Variants of a minibinder against a Cronobacter DUF4440 protein

The target was a DUF4440 domain-containing protein from Cronobacter.

Target sequence: MLLERLITLEQSLHGDQRRDRAWLEYLLHPQFCEVTRSGVLVSRDETIDALTQETGTACIVSDSFTLLSVNAGSAILRYRTCTPEGQRPAWRASHWVRVDETRWQLIFHQGTPAV

Starting binder sequence: SDEEEDAADDAADAGLSPYMRMLRRLRRVFRRFRRAQNDSGARDAVFDRAWARFPEEDKEHLVELRDSFLEVKAARGTVTEDDEAEVLSFVSPF

Modelled complex:
């Protein structure tokens, strides 16, 4: 099911797999960019460099996934994140596009601090 | 010395985008702060010295981050690597 597939791909960015450069290059669309929770626009190359240079243990708790299908090859995954302790909650939107028969890539991500 | 470390860091960051330079500088500040936790004078000096080296435009973006970091230290008395990552999360990807 598309929802479960996109959740799996999204959650690969919520743990230590996000440090794998080859994985990021496979997952992130060539035009990818992100607006961080602090309002900073970050390019694809900056995202890959920042994530692959992270240290320590990464763990993002993510839930409340909703799929907003635009068409057969374009969908927005909306969800909520926080720390394992429940701090710094944020709403997230990820725009996924299908780039061939079976492959989906992330083209845009934005986080907004939740109240 | 701190001046020698700063010069080496600046050289290592040459050619990075402004975002990457800011992010690496923050990581180094927090790492140095963690090392100095048991000496409050050293801890204050690390913060003041690092803050003075940020461009003014970066400082505008970093006030909330600075306040969050100081709040963690005040609440716990120590700052861990996970605390550092949590505080940096707002400027980091994902």
């Amino acid at each position: 099911m598309l929802l479960e597939r996109l959740i799996t791909l999204e959650q690969s960015l919520h743990g230590d797999q996000r440090r794998d450069r080859a994985w990021l290059e496979y997952l992130l669309h060539p035009q990818f960019c992100e607006v961080t929770r602090s309002g900073v626009l970050v390019s694809r190359d900056e995202t890959i460099d920042a994530l692959t240079q992270e240290t320590g243990t990464a763990c993002i708790v993510s839930d409340s996934f909703t799929l907003l299908s635009v068409n057969a090859g374009s969908a927005i995954l909306r969800y909520r994140t926080c720390t394992p302790e429940g701090q710094r909650p944020a709403w997230r939107a990820s725009h996924w596009v299908r780039v061939d028969e079976t492959r989906w890539q992330l083209i845009f991500h934005q986080g907004t601090p939740a109240v | 010395s701190d001046e020698e470390e700063d010069a080496a860091d600046d050289a290592a960051d040459a050619g990075l985008s402004p975002y990457m330079r800011m992010l690496r500088r923050l990581r180094r500040v927090f790492r140095r702060f963690r090392r100095a936790q048991n000496d409050s004078g050293a801890r204050d000096a690390v913060f003041d010295r690092a803050w003075a080296r940020f461009p003014e435009e970066d400082k505008e973006h970093l006030v909330e981050l600075r306040d969050s970091f100081l709040e963690v230290k005040a609440a716990r008395g120590t700052v861990t690597e996970d605390d550092e990552a949590e505080v940096l999360s707002f400027v980091s990807p994902f």

All structures and binding effects described here were computed, and none was tested experimentally.

The first variant changed binder Arg24, which hydrogen-bonded to target Gln53 from helix 2, to Asn. Predicted affinity increased relative to the start, and the substitution was kept. Asn24 only grazed Gln53, so the contacts did not explain the gain.

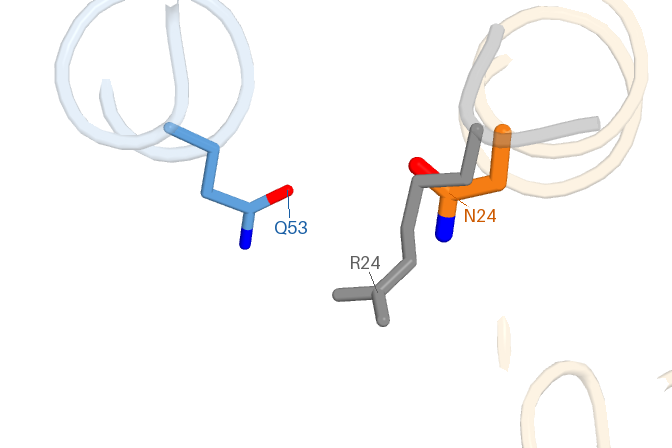
Arg24 to Asn, with the old side chain in gray, the new one in orange and target Gln53 in blue. In every panel, a dashed line is a polar contact in that particular model; the text goes by what most predictions agree on, which may be fewer bonds.

The next variant combined Arg27 to Tyr, Glu81 to Asp, Asp82 to Arg and Phe94 to Gly. Arg27 had hydrogen-bonded to target Ala50 and Gln53, and the acidic pair to target Thr55 and Thr57. Phe94, the binder's C-terminal residue, had occupied a pocket lined by target Leu13, Phe32, Thr47, Leu51, Leu106 and His109. Together, the substitutions appeared to leave predicted affinity far lower. Those hydrogen bonds vanished, and Gly94 kept only its backbone bonds to target Glu34 and Arg92. The emptied pocket probably contributed, although its effect was not isolated.

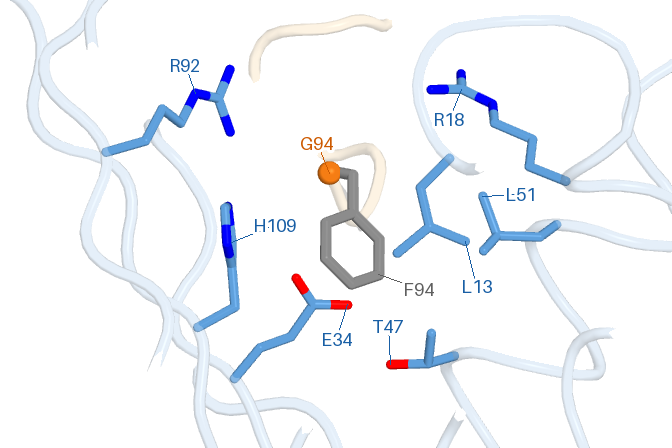
Phe94 to Gly, among target Leu13, Thr47, Leu51 and His109.

Asp82 to Tyr, Ser89 to Trp, Pro93 to His and Phe94 to Tyr were made together. Besides the contacts of Asp82 and Phe94, these involved a backbone hydrogen bond from Ser89 to target Arg37 and the packing of Pro93 against target Thr47, Ala50 and Leu51. Modeled binding worsened sharply. The binder could not be placed reliably, so no individual substitution could be blamed.

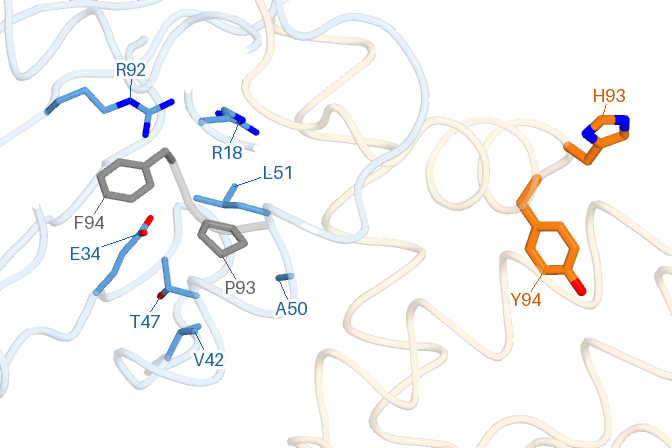
Phe94 to Tyr and Pro93 to His, laid onto the earlier pose beside target Thr47, Ala50 and Leu51.

Binder Ser17, a loop residue hydrogen-bonded to target Glu46, was changed to Thr. This kept predicted affinity about level and was not adopted. Thr17 preserved the bond, as its hydroxyl would suggest, and added packing against Glu46 without evident benefit.

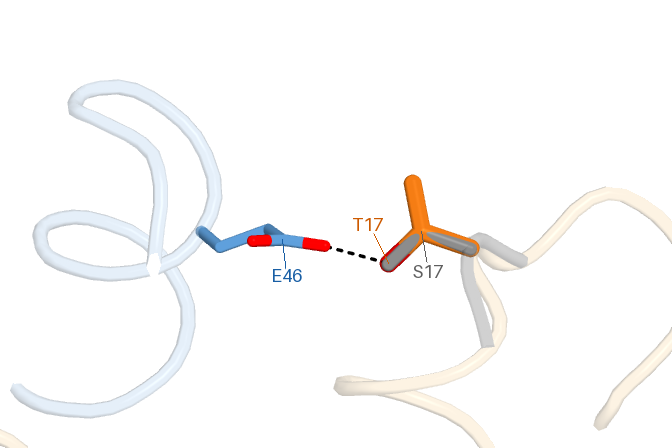
Ser17 to Thr, beside target Glu46.

Another variant carried Met20 to Gln, Glu86 to His, Phe90 to Asn and Val91 to Thr. Met20 had rested against target Glu46, Asp49 and Ala50, and Glu86 had formed a salt bridge with target Arg88. Phe90 had lain against target Arg37, Ser38 and Pro113, while Val91 made little contact. Computed affinity fell far below that of the best design so far. Asn90 and Thr91 hydrogen-bonded to target Ser38, but the salt bridge and much of the packing at binder positions 20 and 90 disappeared. The new polar contacts apparently could not compensate.

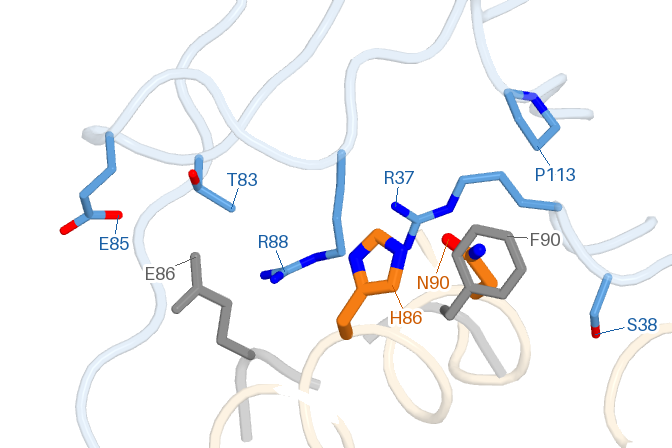
Phe90 to Asn and Glu86 to His, with target Arg37, Ser38, Arg88 and Pro113.

Arg34 to Val altered a position in binder helix 2 with no lasting target contact. It appeared to leave predicted affinity higher and was carried forward with Asn24. Val34 did not engage the target either. Elsewhere, binder Glu71 gained a salt bridge to target Arg88, and binder Glu84 and Ala85 settled against target Thr55 and Glu54, while binder Glu81 lost its contacts. The benefit may therefore have been indirect.

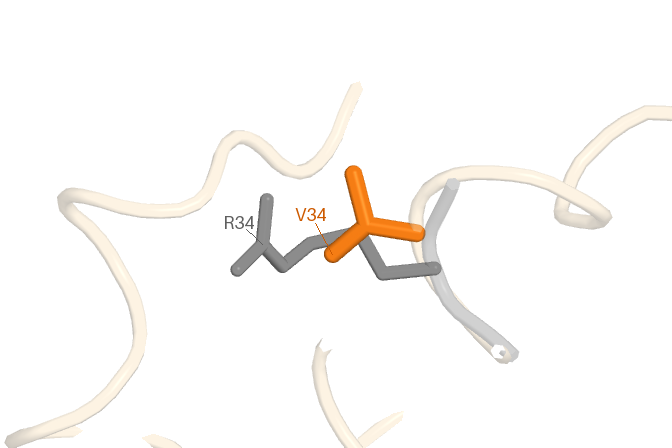
Arg34 to Val, with no target residue near enough to draw.

Binder Leu23, which lay against target Ala50, was changed to Tyr. Modeled binding worsened. Tyr23 still touched Ala50, but neighboring binder Arg27 traded its hydrogen bond to that residue's backbone for one to the backbone of target Gln53. The larger ring may have shifted how the helices met.

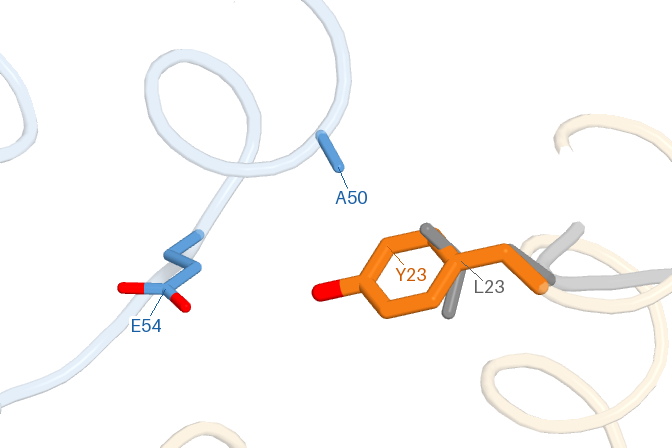
Leu23 to Tyr, beside target Ala50 and Glu54.

Phe94 to Tyr was then tried alone, adding a hydroxyl to the binder ring in the target's pocket. This lowered predicted affinity. Tyr94 hydrogen-bonded to target Glu10, Ser94 and His109 but lost contact with Phe32, Thr47 and Leu51. The bonds probably did not repay the lost packing and the cost of burying a polar group.

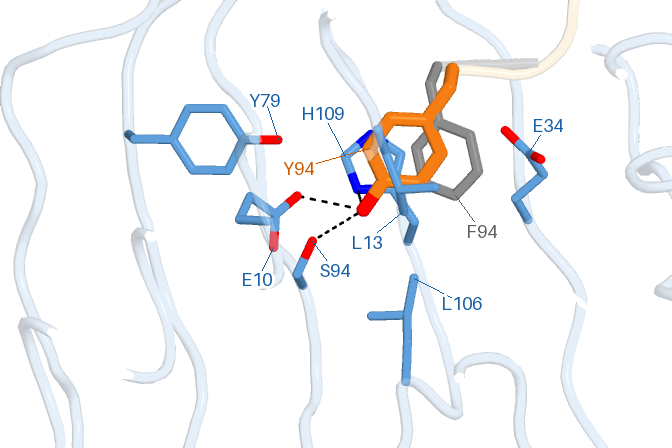
Phe94 to Tyr, among target Glu10, Leu13, Ser94 and His109.

Ala75 to Val enlarged a residue of binder helix 4 that had no persistent target contact. Computed affinity was maintained, and the best design so far stood. Val75 reached target Glu85, while binder Arg27 lost its hydrogen bond to target Gln53, perhaps an even trade.

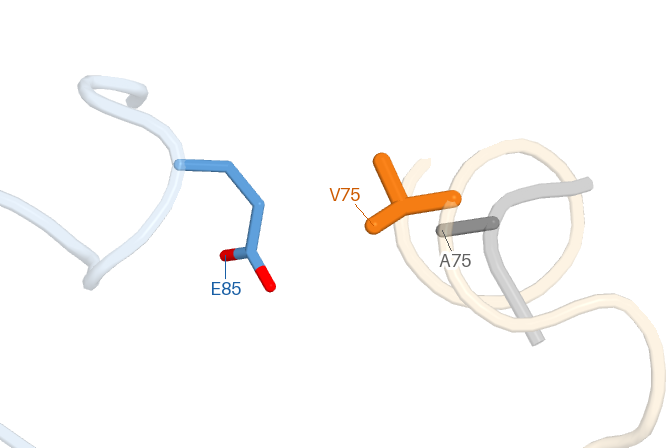
Ala75 to Val, beside target Glu85.

Binder Pro93, seated against target Thr47, Ala50 and Leu51, was changed to Tyr. Predicted affinity came out far lower. Tyr93 entered the pocket used by Phe94 and hydrogen-bonded to target Glu10 and His109, while Phe94 lost its backbone bond to target Glu34. The adjacent rings likely competed for one site, and proline's rigidity may also have been missed.

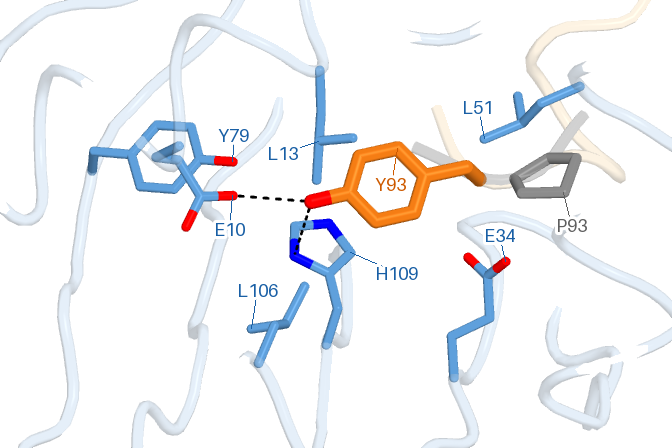
Pro93 to Tyr, among target Glu10, Leu13, Glu34 and His109.

Phe94 to Arg replaced the binder's pocket ring with a long, positively charged side chain. Modeled binding worsened. Arg94 formed a salt bridge with target Glu10 and hydrogen bonds to His14, Tyr79 and His109, but packed only against Leu13 and His109. Polar partners again seemed a poor exchange for broad nonpolar contact.

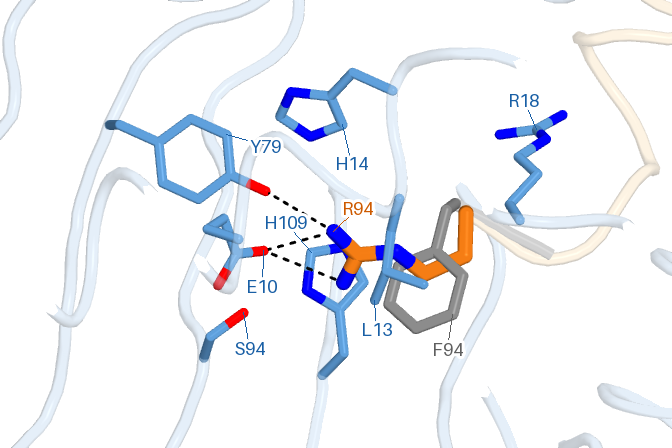
Phe94 to Arg, among target Glu10, His14, Tyr79 and His109.

Ala12 to Ser, Met20 to Leu, Thr80 to Asp and Phe94 to Ile came together. Binder Ala12 and Thr80 had no stable target partners, whereas Met20 lay along the target helix around Ala50 and Phe94 filled the pocket. Introducing the set lowered predicted affinity. Leu20 kept methionine's partners, and Ser12 and Asp80 gained none, but Ile94 packed only against target Leu13. An underfilled pocket was the likeliest cause, though Ile94 was not tested alone.

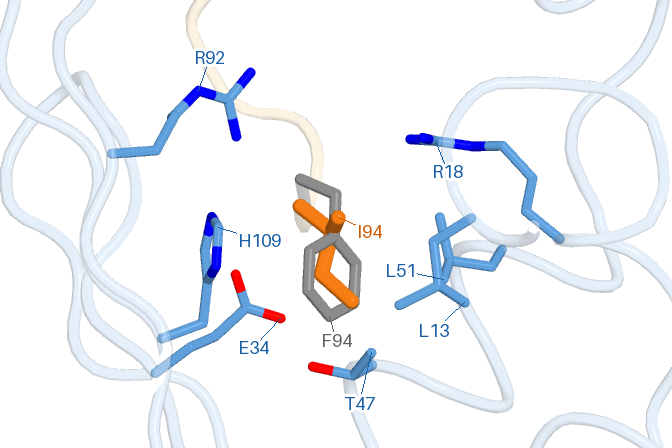
Phe94 to Ile, among target Leu13, Thr47, Leu51 and His109.

Binder Asp82, which by then only skimmed the target loop from Thr55 to Thr57, was changed to Ala. Computed affinity matched that of the best design so far, and Asp stayed. Ala82 made equally faint contact, suggesting that the carboxylate contributed little.

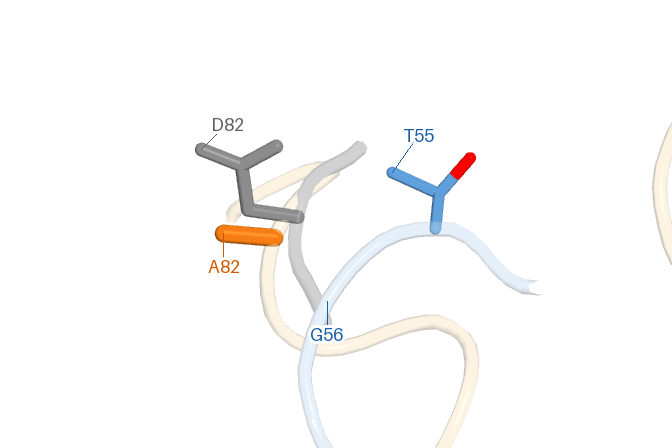
Asp82 to Ala, near target Thr55 and Gly56.

Glu64 to His replaced a residue of binder helix 4 that formed a salt bridge with target Arg88. It seemed to leave predicted affinity where it was, and it was not kept. His64 had no regular target contact. The bridge may have been dispensable because other acidic binder residues lay near Arg88.

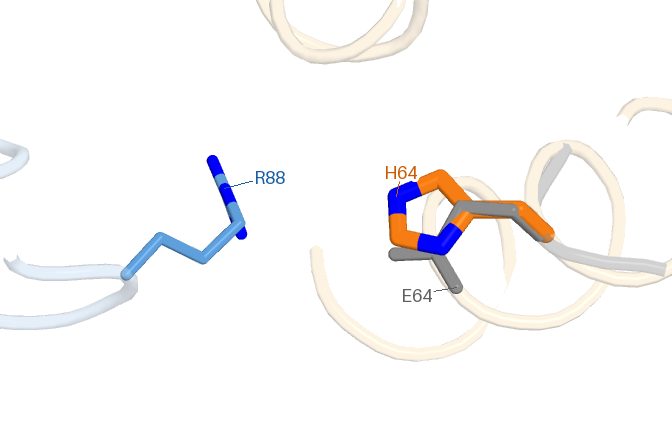
Glu64 to His, with target Arg88.

Binder Glu84, resting against target Thr55 from helix 5, was shortened to Asp. Modeled binding held, and Glu was retained. Asp84 hydrogen-bonded to the backbone of target Thr55 and Gly56, but binder Ala85 lost its contacts with the same loop, which plausibly offset the gain.

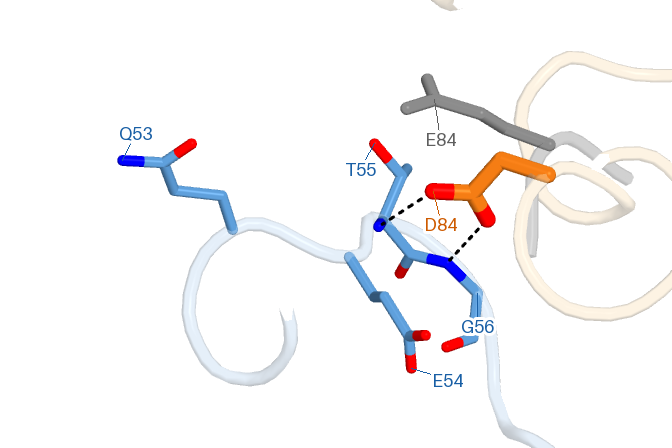
Glu84 to Asp, beside target Glu54, Thr55 and Gly56.

Arg27 to Asn, Asp82 to Met, Ser89 to Thr and Phe94 to Gln were combined. On the target, the original residues had respectively engaged Ala50 and Gln53, brushed the Thr55 loop, bonded to Arg37 and filled the pocket. The combination greatly lowered predicted affinity. No dependable binding arrangement emerged, so the cause remained uncertain, although the result agreed with the earlier replacements of Phe94.

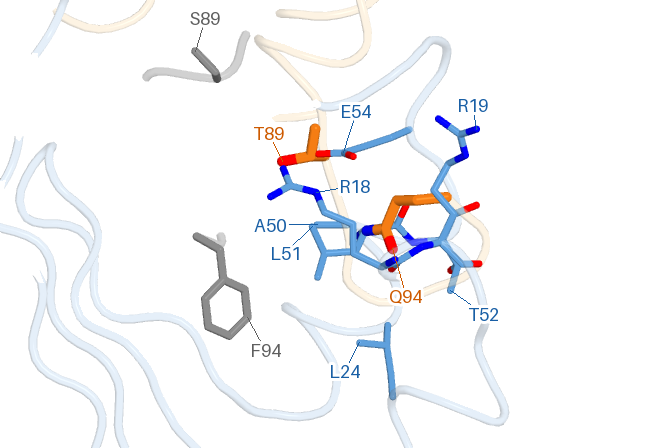
Phe94 to Gln and Ser89 to Thr, laid onto the earlier pose near target Arg18, Ala50, Leu51 and Glu54.

Binder Tyr19, which covered target Val40, Val42 and Glu46 from helix 2, was changed to Glu. Computed affinity decreased steeply against the best design so far. Glu19 packed only against Val40 and brought its negative charge close to Glu46. Lost nonpolar contact and charge repulsion probably acted together.

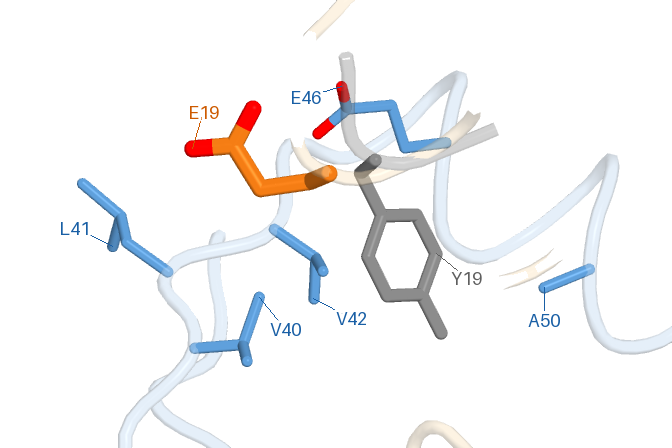
Tyr19 to Glu, beside target Val40, Val42 and Glu46.

Phe94 to Glu put an acidic side chain in place of the binder's pocket ring. It appeared to leave predicted affinity lower. Glu94 formed a salt bridge with target Arg92 and still touched His109, but gave up Leu13, Phe32, Thr47, Leu51 and Leu106. Neither charge seemed able to stand in for the ring's packing.

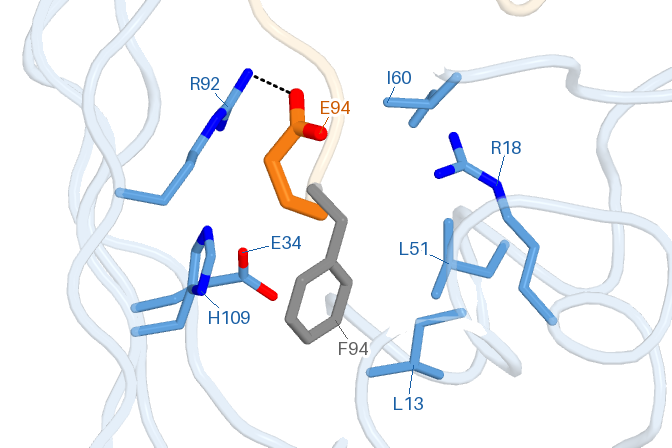
Phe94 to Glu, among target Leu13, Leu51, Arg92 and His109.

Asn24 to Arg, Ser40 to Pro, Ala75 to Val and Ser92 to Val were made together. Binder Asn24 had grazed target Gln53, Ser92 had lightly touched target residues including Arg18 and Glu54, and Ser40 and Ala75 had no lasting contacts. Modeled binding improved, and the set was kept. Arg24 regained its hydrogen bond to Gln53, Val75 met target Glu85 and Gln87, and binder Ser68 gained hydrogen bonding to target Arg88. Pro40 stayed off the interface, and Val92 remained marginal. No single substitution could be credited, particularly since Val75 alone had been neutral and Asn24 had earlier outranked Arg.

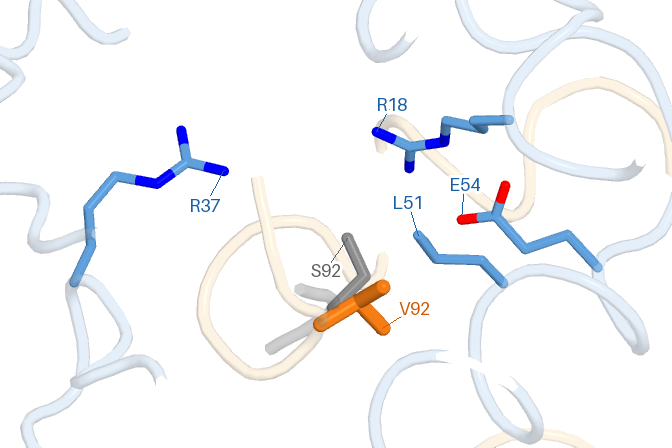
Ser92 to Val, near target Arg18, Arg37, Leu51 and Glu54.

That variant was the best overall, with a confidently modeled interface and far better predicted binding than the start. It differed from the start by Arg34 to Val, Ser40 to Pro, Ala75 to Val and Ser92 to Val.

Final binder sequence: SDEEEDAADDAADAGLSPYMRMLRRLRRVFRRFVRAQNDPGARDAVFDRAWARFPEEDKEHLVELRDSFLEVKAVRGTVTEDDEAEVLSFVVPF

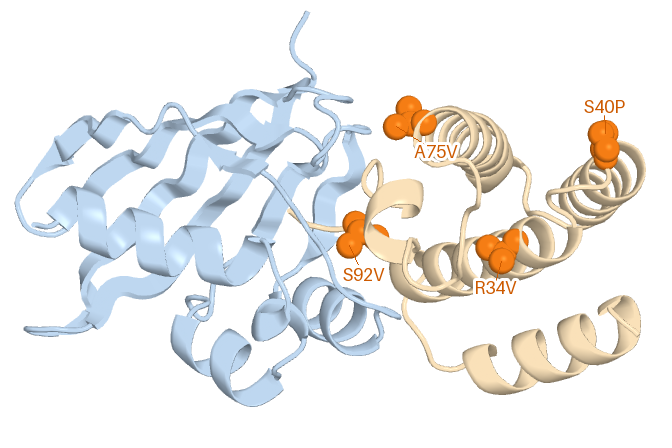
The final complex, with the target in pale blue, the binder in pale orange and side chains that differ from the start as orange spheres.

The predictions most consistently favored Phe at binder position 94, with its ring among target Leu13, Phe32, Leu51, Leu106 and His109 and its backbone bonded to Glu34 and Arg92. Tyr, Arg and Glu each fared worse despite new polar bonds, as did combinations containing Gly, Ile or Gln. Pro was strongly preferred to Tyr at position 93. On binder helix 2, the models favored aromatic Tyr19 across target Val40 and Val42, and Leu23 rather than Tyr against target Ala50, with Met20 packing alongside and a small hydroxyl residue at position 17 bonding to target Glu46.

Around these anchors, the best model paired the backbone of binder residues 89 and 90 with target Arg37 and Ser38, and binder Glu71 and Glu86 with target Arg88. Binder positions 64, 82 and 84 tolerated the single substitutions tried, and the predicted gains came from changes at the edge of the interface or outside it. The predictions argued against placing negative charge beside target Glu46, crowding the pocket with a second ring, or trading nonpolar packing for extra hydrogen bonds and salt bridges.